# Mutating a nanobody against an RNA-directed DNA polymerase

The target is an RNA-directed DNA polymerase from Bacteroidota, or possibly one domain of it. The binding site spans a helix with both hydrophobic and polar side chains, neighboring strands, and an acidic loop.

Target sequence: MIAIVVAARNLSDACKKVVRNKGSAGIDGMATRELKTFIDAHRSKVVHQLISKNYRSQAIKGVEIPKSNGKTRLLGVPTVVDRWFQQAVSQQLVIHFELDFESESYGFRPRKNLQLAVLKSQGYINDGYQDLIERDLKSFFDEVQHYKLLQLIYNKVKCRTTLWLIRKWLRAPIVKNGRFCKRRKGLPQGSPLSPLLSNIMLDQLDKHLKSRGFRFIRYADDFSIYAKSKAAARAIGNEVYLFLKDKLDLPINPSKEWYPQTFYIQGVGL

Starting nanobody: DVQLVESGGGLVQPGGSLRLSCAASESIAGIMYMAWYRQGPGEQRELVAVITSSGYTSYADSVKGRFTISRDNAKNMVYLLMSNLRPEDTAVYYCNRNDRDPWGQGTQVTVSS

In silico complex, binder last:
């Protein structure tokens, strides 16, 4: 895999995508517009470092973005060079996973979008599946276990150099307020590789739901499950809670899984 | 049932801006999909924008880069910020959660000089 990741065409396509996205600079202050000049000067050296496992990823720049409610969100912004190689890896890694992903997953995938997810949802409701469980996994990106994710990748891709790179990016420290903070879990929100890695991890949920014959939709860390009765919805909710908690090691707030039942299940009676 | 009430429409010049509001009678925090639809004269209702509970968004191609959907779960509000408005954006705008609720009166947006 690593040879095709560093191939000139793949690296050129990755550069174009990083520049087109116009993200902010990482810890080294390099702007996206400077990437092409860097490549012209240093490509052979950094590719050699990458192949020989001498490439050194840099710390992730932590950026707090204010929200309208007075709260903040922490973005993790890798350096432009790290983003370039992450994009190159993502372009080749997705080939190994995309055909295996469940059709009910609509986030971060080619030719899938949220409008199609809404239409599918309406289809389930029209088919009589009107008792819903709707969950957002708010802490998912902060709580992903790196060893579980690396095992899932290794099961499909037997390239140890590629896994070594992914491990380096997963474990890169974050710099916030001038301080280096270790990261033992989670995916940085702002990294080009994180969307694909999130789908790799949550595909385990999709396969579980599919094996059970449940009707569901997932958009990244948001999912909904459609049942024909309140009793079925409650049973599925409990099963999914345990799966997320026990199999994926995700901290789950049990109260969130009952919100949709209040709106869609008329629960009066015996 | 969640009642949804649209407001903020009006007459605006081409290139102008409006912010539509959708007030919910109950908490929207547990509702996965909130959406804006529109229906022009003699046209079918079309999905314009959608937002998930986590804040993922998607837009019809005709409004990308001009319209922004947002939600404030604490205030039980959904918004549609419309900028660089065109005559083709003239329609009644509706807020709904995946066609689950009865359609309301909507709010009229008219773009003309």
């Amino acid at each position: 895999m690593i040879a095709i990741v560093v191939a000139a065409r793949n690296l050129s396509d990755a550069c174009k995508k990083v520049v087109r996205n116009k993200g902010s600079a990482g810890i080294d202050g390099m702007a996206t517009r400077e990437l092409k000049t860097f490549i012209d000067a240093h490509r052979s050296k950094v590719v050699h470092q990458l192949i020989s496992k001498n490439y050194r990823s840099q710390a992730i720049k932590g950026v707090e973005i204010p929200k309208s409610n007075g709260k903040t969100r922490l973005l993790g912004v890798p350096t432009v060079v790290d983003r370039w190689f992450q994009q190159a890896v993502s372009q080749q890694l997705v080939i190994h996973f995309e055909l295996d992903f469940e059709s009910e997953s609509y986030g971060f995938r080619p030719r899938k979008n949220l409008q199609l997810a809404v239409l599918k949802s309406q289809g389930y409701i029209n088919d009589g599946y009107q008792d819903l469980i709707e969950r957002d996994l708010k802490s998912f990106f902060d709580e992903v276990q790196h060893y579980k994710l690396l095992q899932l990748i290794y099961n499909k891709v037997k390239c140890r150099t590629t896994l070594w790179l992914i491990r380096k990016w997963l474990r890169a420290p974050i710099v916030k307020n001038g301080r280096f903070c270790k990261r033992r879990k989670g995916l940085p929100q702002g990294s080009p590789l994180s969307p694909l890695l999130s789908n790799i991890m949550l595909d385990q949920l999709d396969k579980h739901l599919k094996s059970r014959g449940f009707r569901f939709i997932r958009y990244a860390d948001d999912f909904s499950i459609y049942a024909k009765s309140k009793a079925a919805a409650r049973a599925i909710g409990n099963e999914v809670y345990l799966f997320l908690k026990d199999k994926l090691d995700l901290p789950i707030n049990p109260s969130k899984e009952w919100y949709p039942q209040t709106f869609y299940i008329q629960g009066v009676g015996l | 049932d969640v009642q949804l009430v649209e407001s903020g429409g009006g007459l605006v010049q081409p290139g102008g801006s409006l912010r539509l509001s959708c007030a919910a009678s109950e908490s929207i925090a547990g509702i996965m999909y909130m959406a804006w639809y529109r229906q022009g004269p003699g046209e079918q209702r079309e999905l314009v924008a959608v937002i998930t509970s986590s804040g993922y968004t998607s837009y019809a191609d005709s409004v990308k880069g001009r319209f922004t959907i947002s939600r404030d779960n604490a205030k039980n509000m959904v918004y549609l910020l419309m900028s660089n408005l065109r005559p083709e954006d003239t329609a009644v705008y509706y807020c709904n959660r995946n066609d689950r609720d009865p359609w309301g009166q909507g709010t009229q947006v008219t773009v003309s000089s």

All structures and outcomes here are computed predictions, not assay results. Numbering is sequential along each chain, not by an antibody scheme.

At the start, the binder's CDR2 meets the target loop at D221 and D222 and the helix at L114, Q115 and V118, with CDR1 and CDR3 adding contacts. Each mutant is made from and compared with the current lead, initially this design.

## S58E + N98V

The S58E + N98V substitutions are predicted to be neutral for affinity, so the lead stands. Binder S58 hydrogen-bonds to target Q115, whereas E58 bonds to the backbone of target L114 and Q115. Binder position 98 trades a hydrogen bond to target S121 for packing against V118. The mutations may each be neutral, or may cancel.

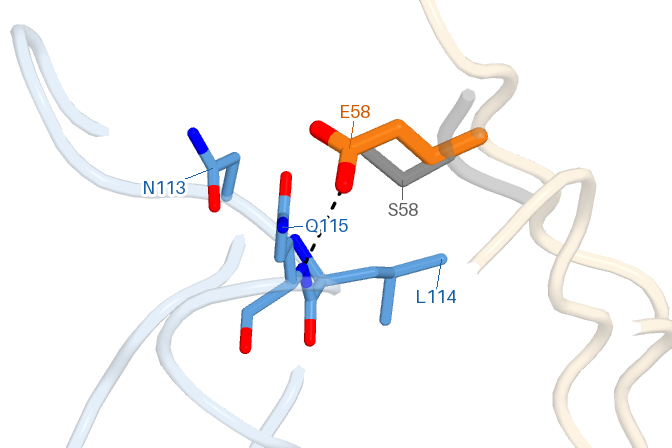
S58E beside target N113, L114 and Q115, with the old side chain gray, the new one orange and target residues blue. Here and below, any dashes link polar atoms that lie close in one sampled model; a bond that most other predictions lack is treated as absent in the text.

## S53N + S54K

The S53N + S54K mutant is dropped, with weaker predicted binding. Binder N53 loses the serine's hydrogen bond to target D136. Binder K54 gains a salt bridge to target D136 and a bond to the L137 backbone, but retains only its backbone bond to D222. Adding a complementary charge apparently does not repay the lost serine bonds.

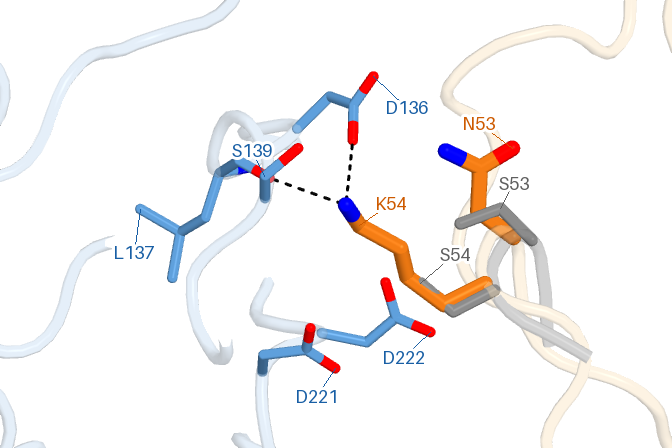
S53N and S54K near target D136, L137, D221 and D222.

## S54I + R100H

For S54I + R100H, the predicted effect on binding is strongly unfavorable. In the lead, S54 hydrogen-bonds to target D222 and R100 rests against target Y264. Isoleucine lacks serine's hydroxyl, but the mutant cannot be placed reliably, so contacts cannot assign blame.

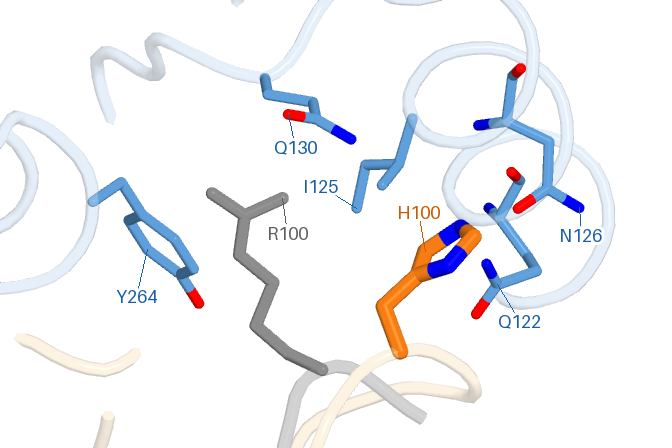
R100H laid onto the lead's pose, near target I125, N126 and Y264.

## Y56F

With Y56F, binding is expected to fall sharply relative to the current lead. The binder's ring still lies against target F108, Y219 and A220, but its hydrogen bond to D221 disappears, as does the bond from binder S58 to target Q115. Only a hydroxyl is removed, which suggests that it anchors CDR2 to the acidic loop.

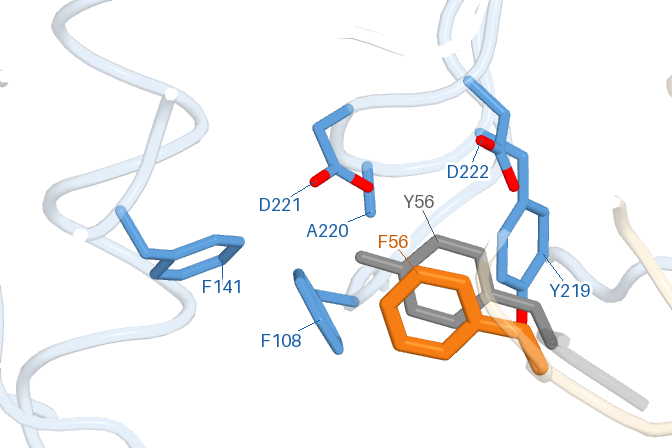
Y56F among target F108, Y219, A220 and D221.

## Y33F + N98V

The prediction is that Y33F + N98V strengthens binding, and it becomes the current lead. Binder Y33 touches target V118; in a shifted pose, F33 also reaches A117 and S121. Binder V98 again exchanges the bond to target S121 for contact with V118, while binder M32 gains target F223 and S224, and binder S53 bonds to target D222.

Less polar side chains plausibly suit this helix face. N98V brings no gain alongside S58E, which hints at a role for F33, but neither mutation is tested alone.

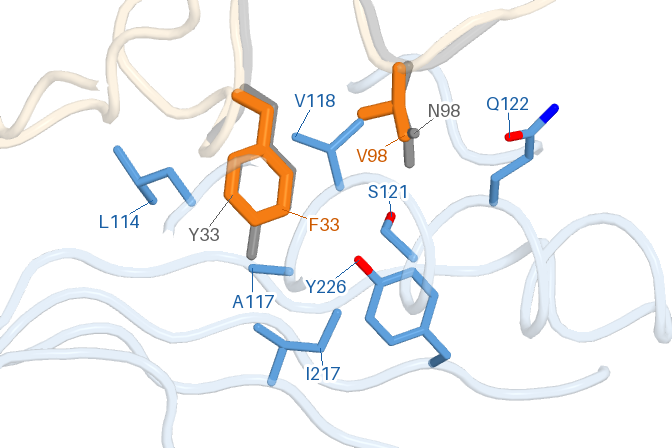
Y33F and N98V facing target A117, V118 and S121.

## V98E

The V98E substitution reduces predicted affinity, so valine stays. Binder E98 replaces packing against target V118 with hydrogen bonds to S121 and Y226, but sits close to target E134. Repulsion between the carboxylates probably outweighs the new bonds.

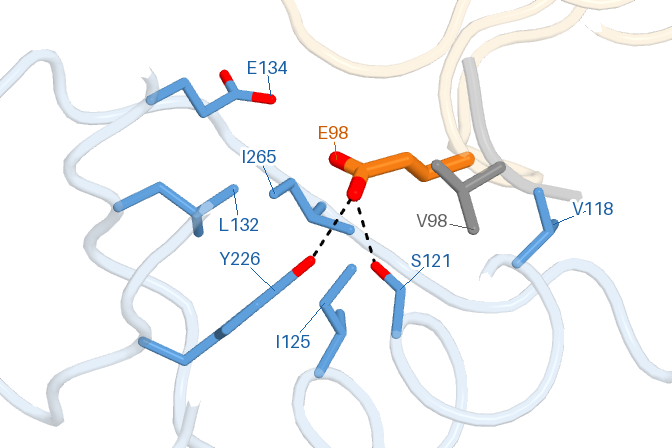
V98E near target S121, E134 and Y226.

## D99P

The D99P mutant is a keeper: it is predicted to bind better and becomes the current lead. Binder P99 keeps the aspartate's contact with target Q122 and adds a backbone hydrogen bond to it. Binder V98 exchanges target V118 for F263, and binder R100 bonds to target N126. Proline restricts the backbone and may hold CDR3 in a shape that fits the helix.

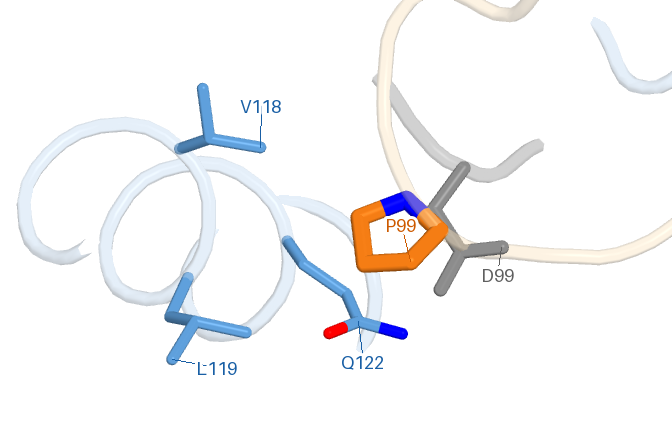
D99P beside target V118, L119 and Q122.

## M32S + T57I

The computed call on M32S + T57I is strongly unfavorable. Binder M32 lies against target D222, F223 and S224; the shorter S32 instead touches E134 and bonds to the backbone of R135 and F223. Binder F33 also loses target A117, V118 and S121. Binder position 57 only grazes target L114 either way, so lost CDR1 packing is the likelier cause, though unproven.

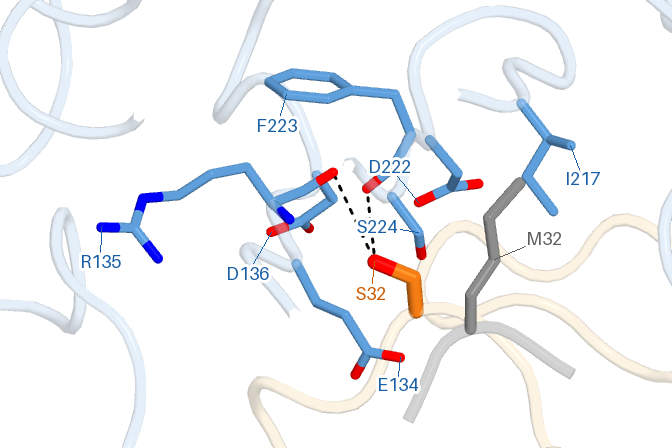
M32S among target E134, R135, D222, F223 and S224.

## G30S + I31T

With G30S + I31T, binding is expected to stay level, and the lead is retained. Both binder positions skim target E134 before and after. Binder R97 loses its salt bridge to target E134 but bonds to Q261, one of several changes that may offset each other.

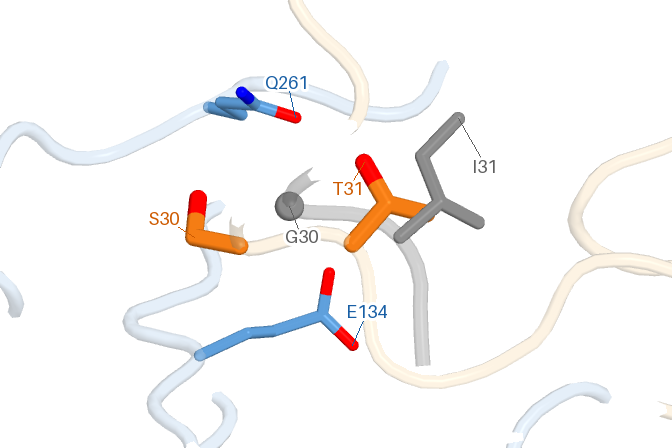
G30S and I31T near target E134 and Q261.

## V50L + V98F

The expectation is that V50L + V98F weakens binding. Binder L50 keeps the valine's contacts with target L114 and V118, while binder F98 keeps target I125 and F263 but loses Q122. Backbone bonds from binder Y59 to target Q115 and from binder P99 to target Q122 vanish. Extra bulk at either position may ease the binder off the helix.

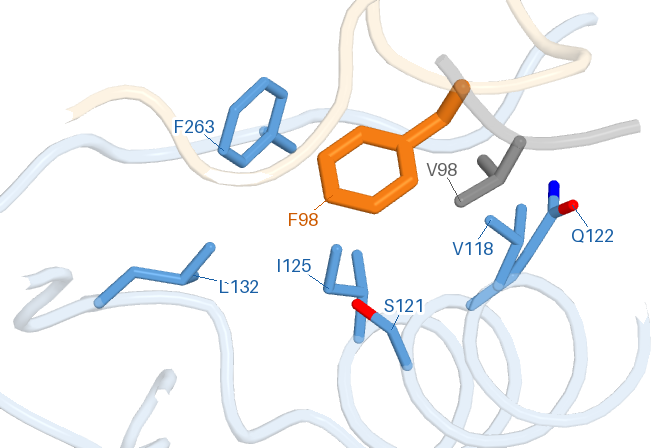
V98F near target Q122, I125 and F263.

## T52R

The T52R substitution greatly reduces predicted affinity. Binder T52 nestles against target L114 and hydrogen-bonds to D222. Arginine may be too long for that space despite the nearby acids, but the mutant has no dependable modelled placement to confirm this.

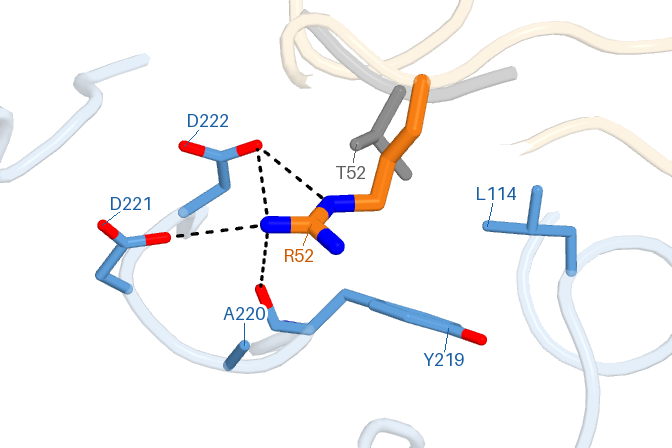
T52R with target L114, Y219, D221 and D222.

## S58L

The S58L mutant is dropped, with far weaker predicted binding. Binder L58 touches target L114 and Q115 but cannot make serine's hydrogen bond to Q115, and the pose shifts. Glutamate, tolerated here alongside N98V, does hydrogen-bond to this end of the helix, so a polar link seems to matter.

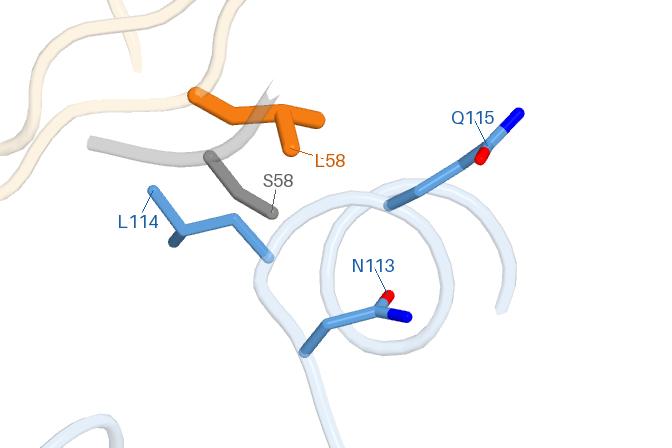
S58L beside target N113, L114 and Q115.

## G30N

For G30N, the computed call is neutral, and glycine stays. Binder G30 brushes target E134, and N30 only brushes E134 and R135, consistent with a position at the rim of the interface.

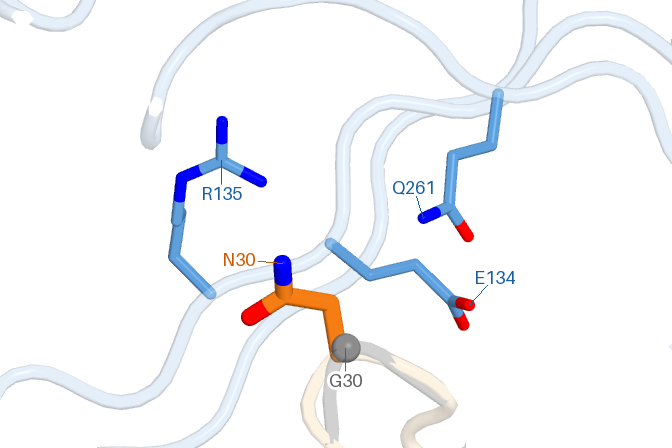
G30N near target E134, R135 and Q261.

## Y56S + P99L

With Y56S + P99L, binding is expected to drop far below that of the current lead. Binder S56 retains only target Y219, losing F108, A220, D222 and the bond to D221. Binder L99 still touches target Q122 but lacks the backbone bond. Both losses could contribute.

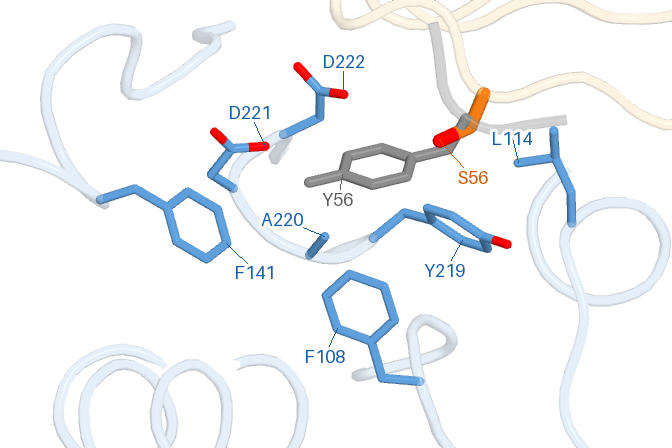
Y56S among target F108, Y219, A220 and D221.

## V98D

The prediction is that V98D weakens binding. Binder V98 contacts target Q122, I125 and F263, whereas D98 scarcely reaches I125. Binder R97 loses its salt bridge to target E134, and binder P99 its bond to target Q122. As with glutamate, an acid seems ill suited to this partly hydrophobic patch.

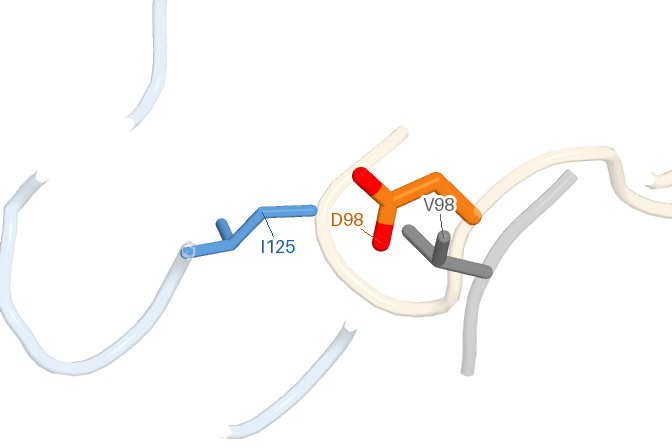
V98D near target I125, with the old binder laid onto the new pose.

## D101M

The D101M substitution is neutral for predicted affinity and is not carried forward. Binder D101 hardly meets target I265, while M101 settles against target F263. Binder V98 loses that same contact, so packing may simply be redistributed.

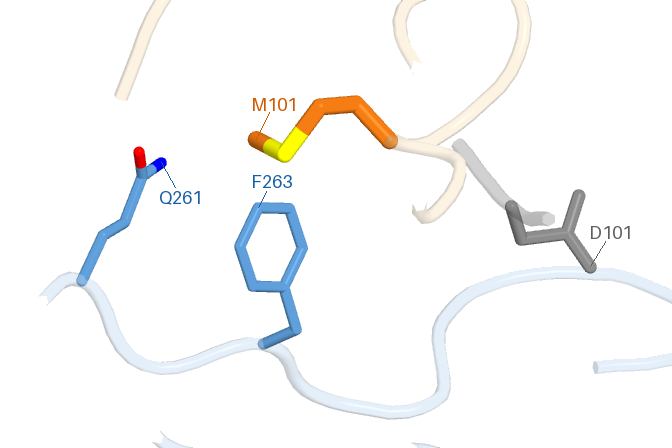
D101M near target Q261 and F263, with the old binder laid onto the new pose.

## What the target wants from a binder

The best design carries Y33F + N98V + D99P. It is predicted to bind far better than the start, and its interface is modelled with confidence.

Final sequence: DVQLVESGGGLVQPGGSLRLSCAASESIAGIMFMAWYRQGPGEQRELVAVITSSGYTSYADSVKGRFTISRDNAKNMVYLLMSNLRPEDTAVYYCNRVPRDPWGQGTQVTVSS

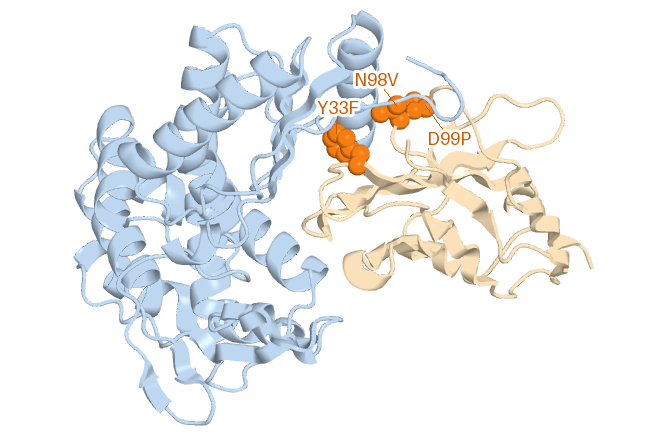
The final complex, with the target pale blue, the binder pale orange and side chains that differ from the start as orange spheres.

In the binder's CDR2, the predictions favor small hydroxyl side chains at 52, 53 and 54 around target D222, a tyrosine at 56 bonding to target D221, and a hydrogen-bonding residue at 58 beside target Q115. They favor hydrophobic packing from binder M32 against the target strands, and from binder F33 and V50 against target L114 and V118. In CDR3, they favor a compact nonpolar residue at 98 against target I125 and F263, followed by proline at target Q122. The changes tried at binder positions 30, 31 and 101 make little predicted difference.

The predictions disfavor acids at binder position 98, arginine at 52, leucine at 58 and removal of the Y56 hydroxyl. Paired mutations also caution, less conclusively, against shrinking M32 or enlarging positions 50, 53, 54 and 98.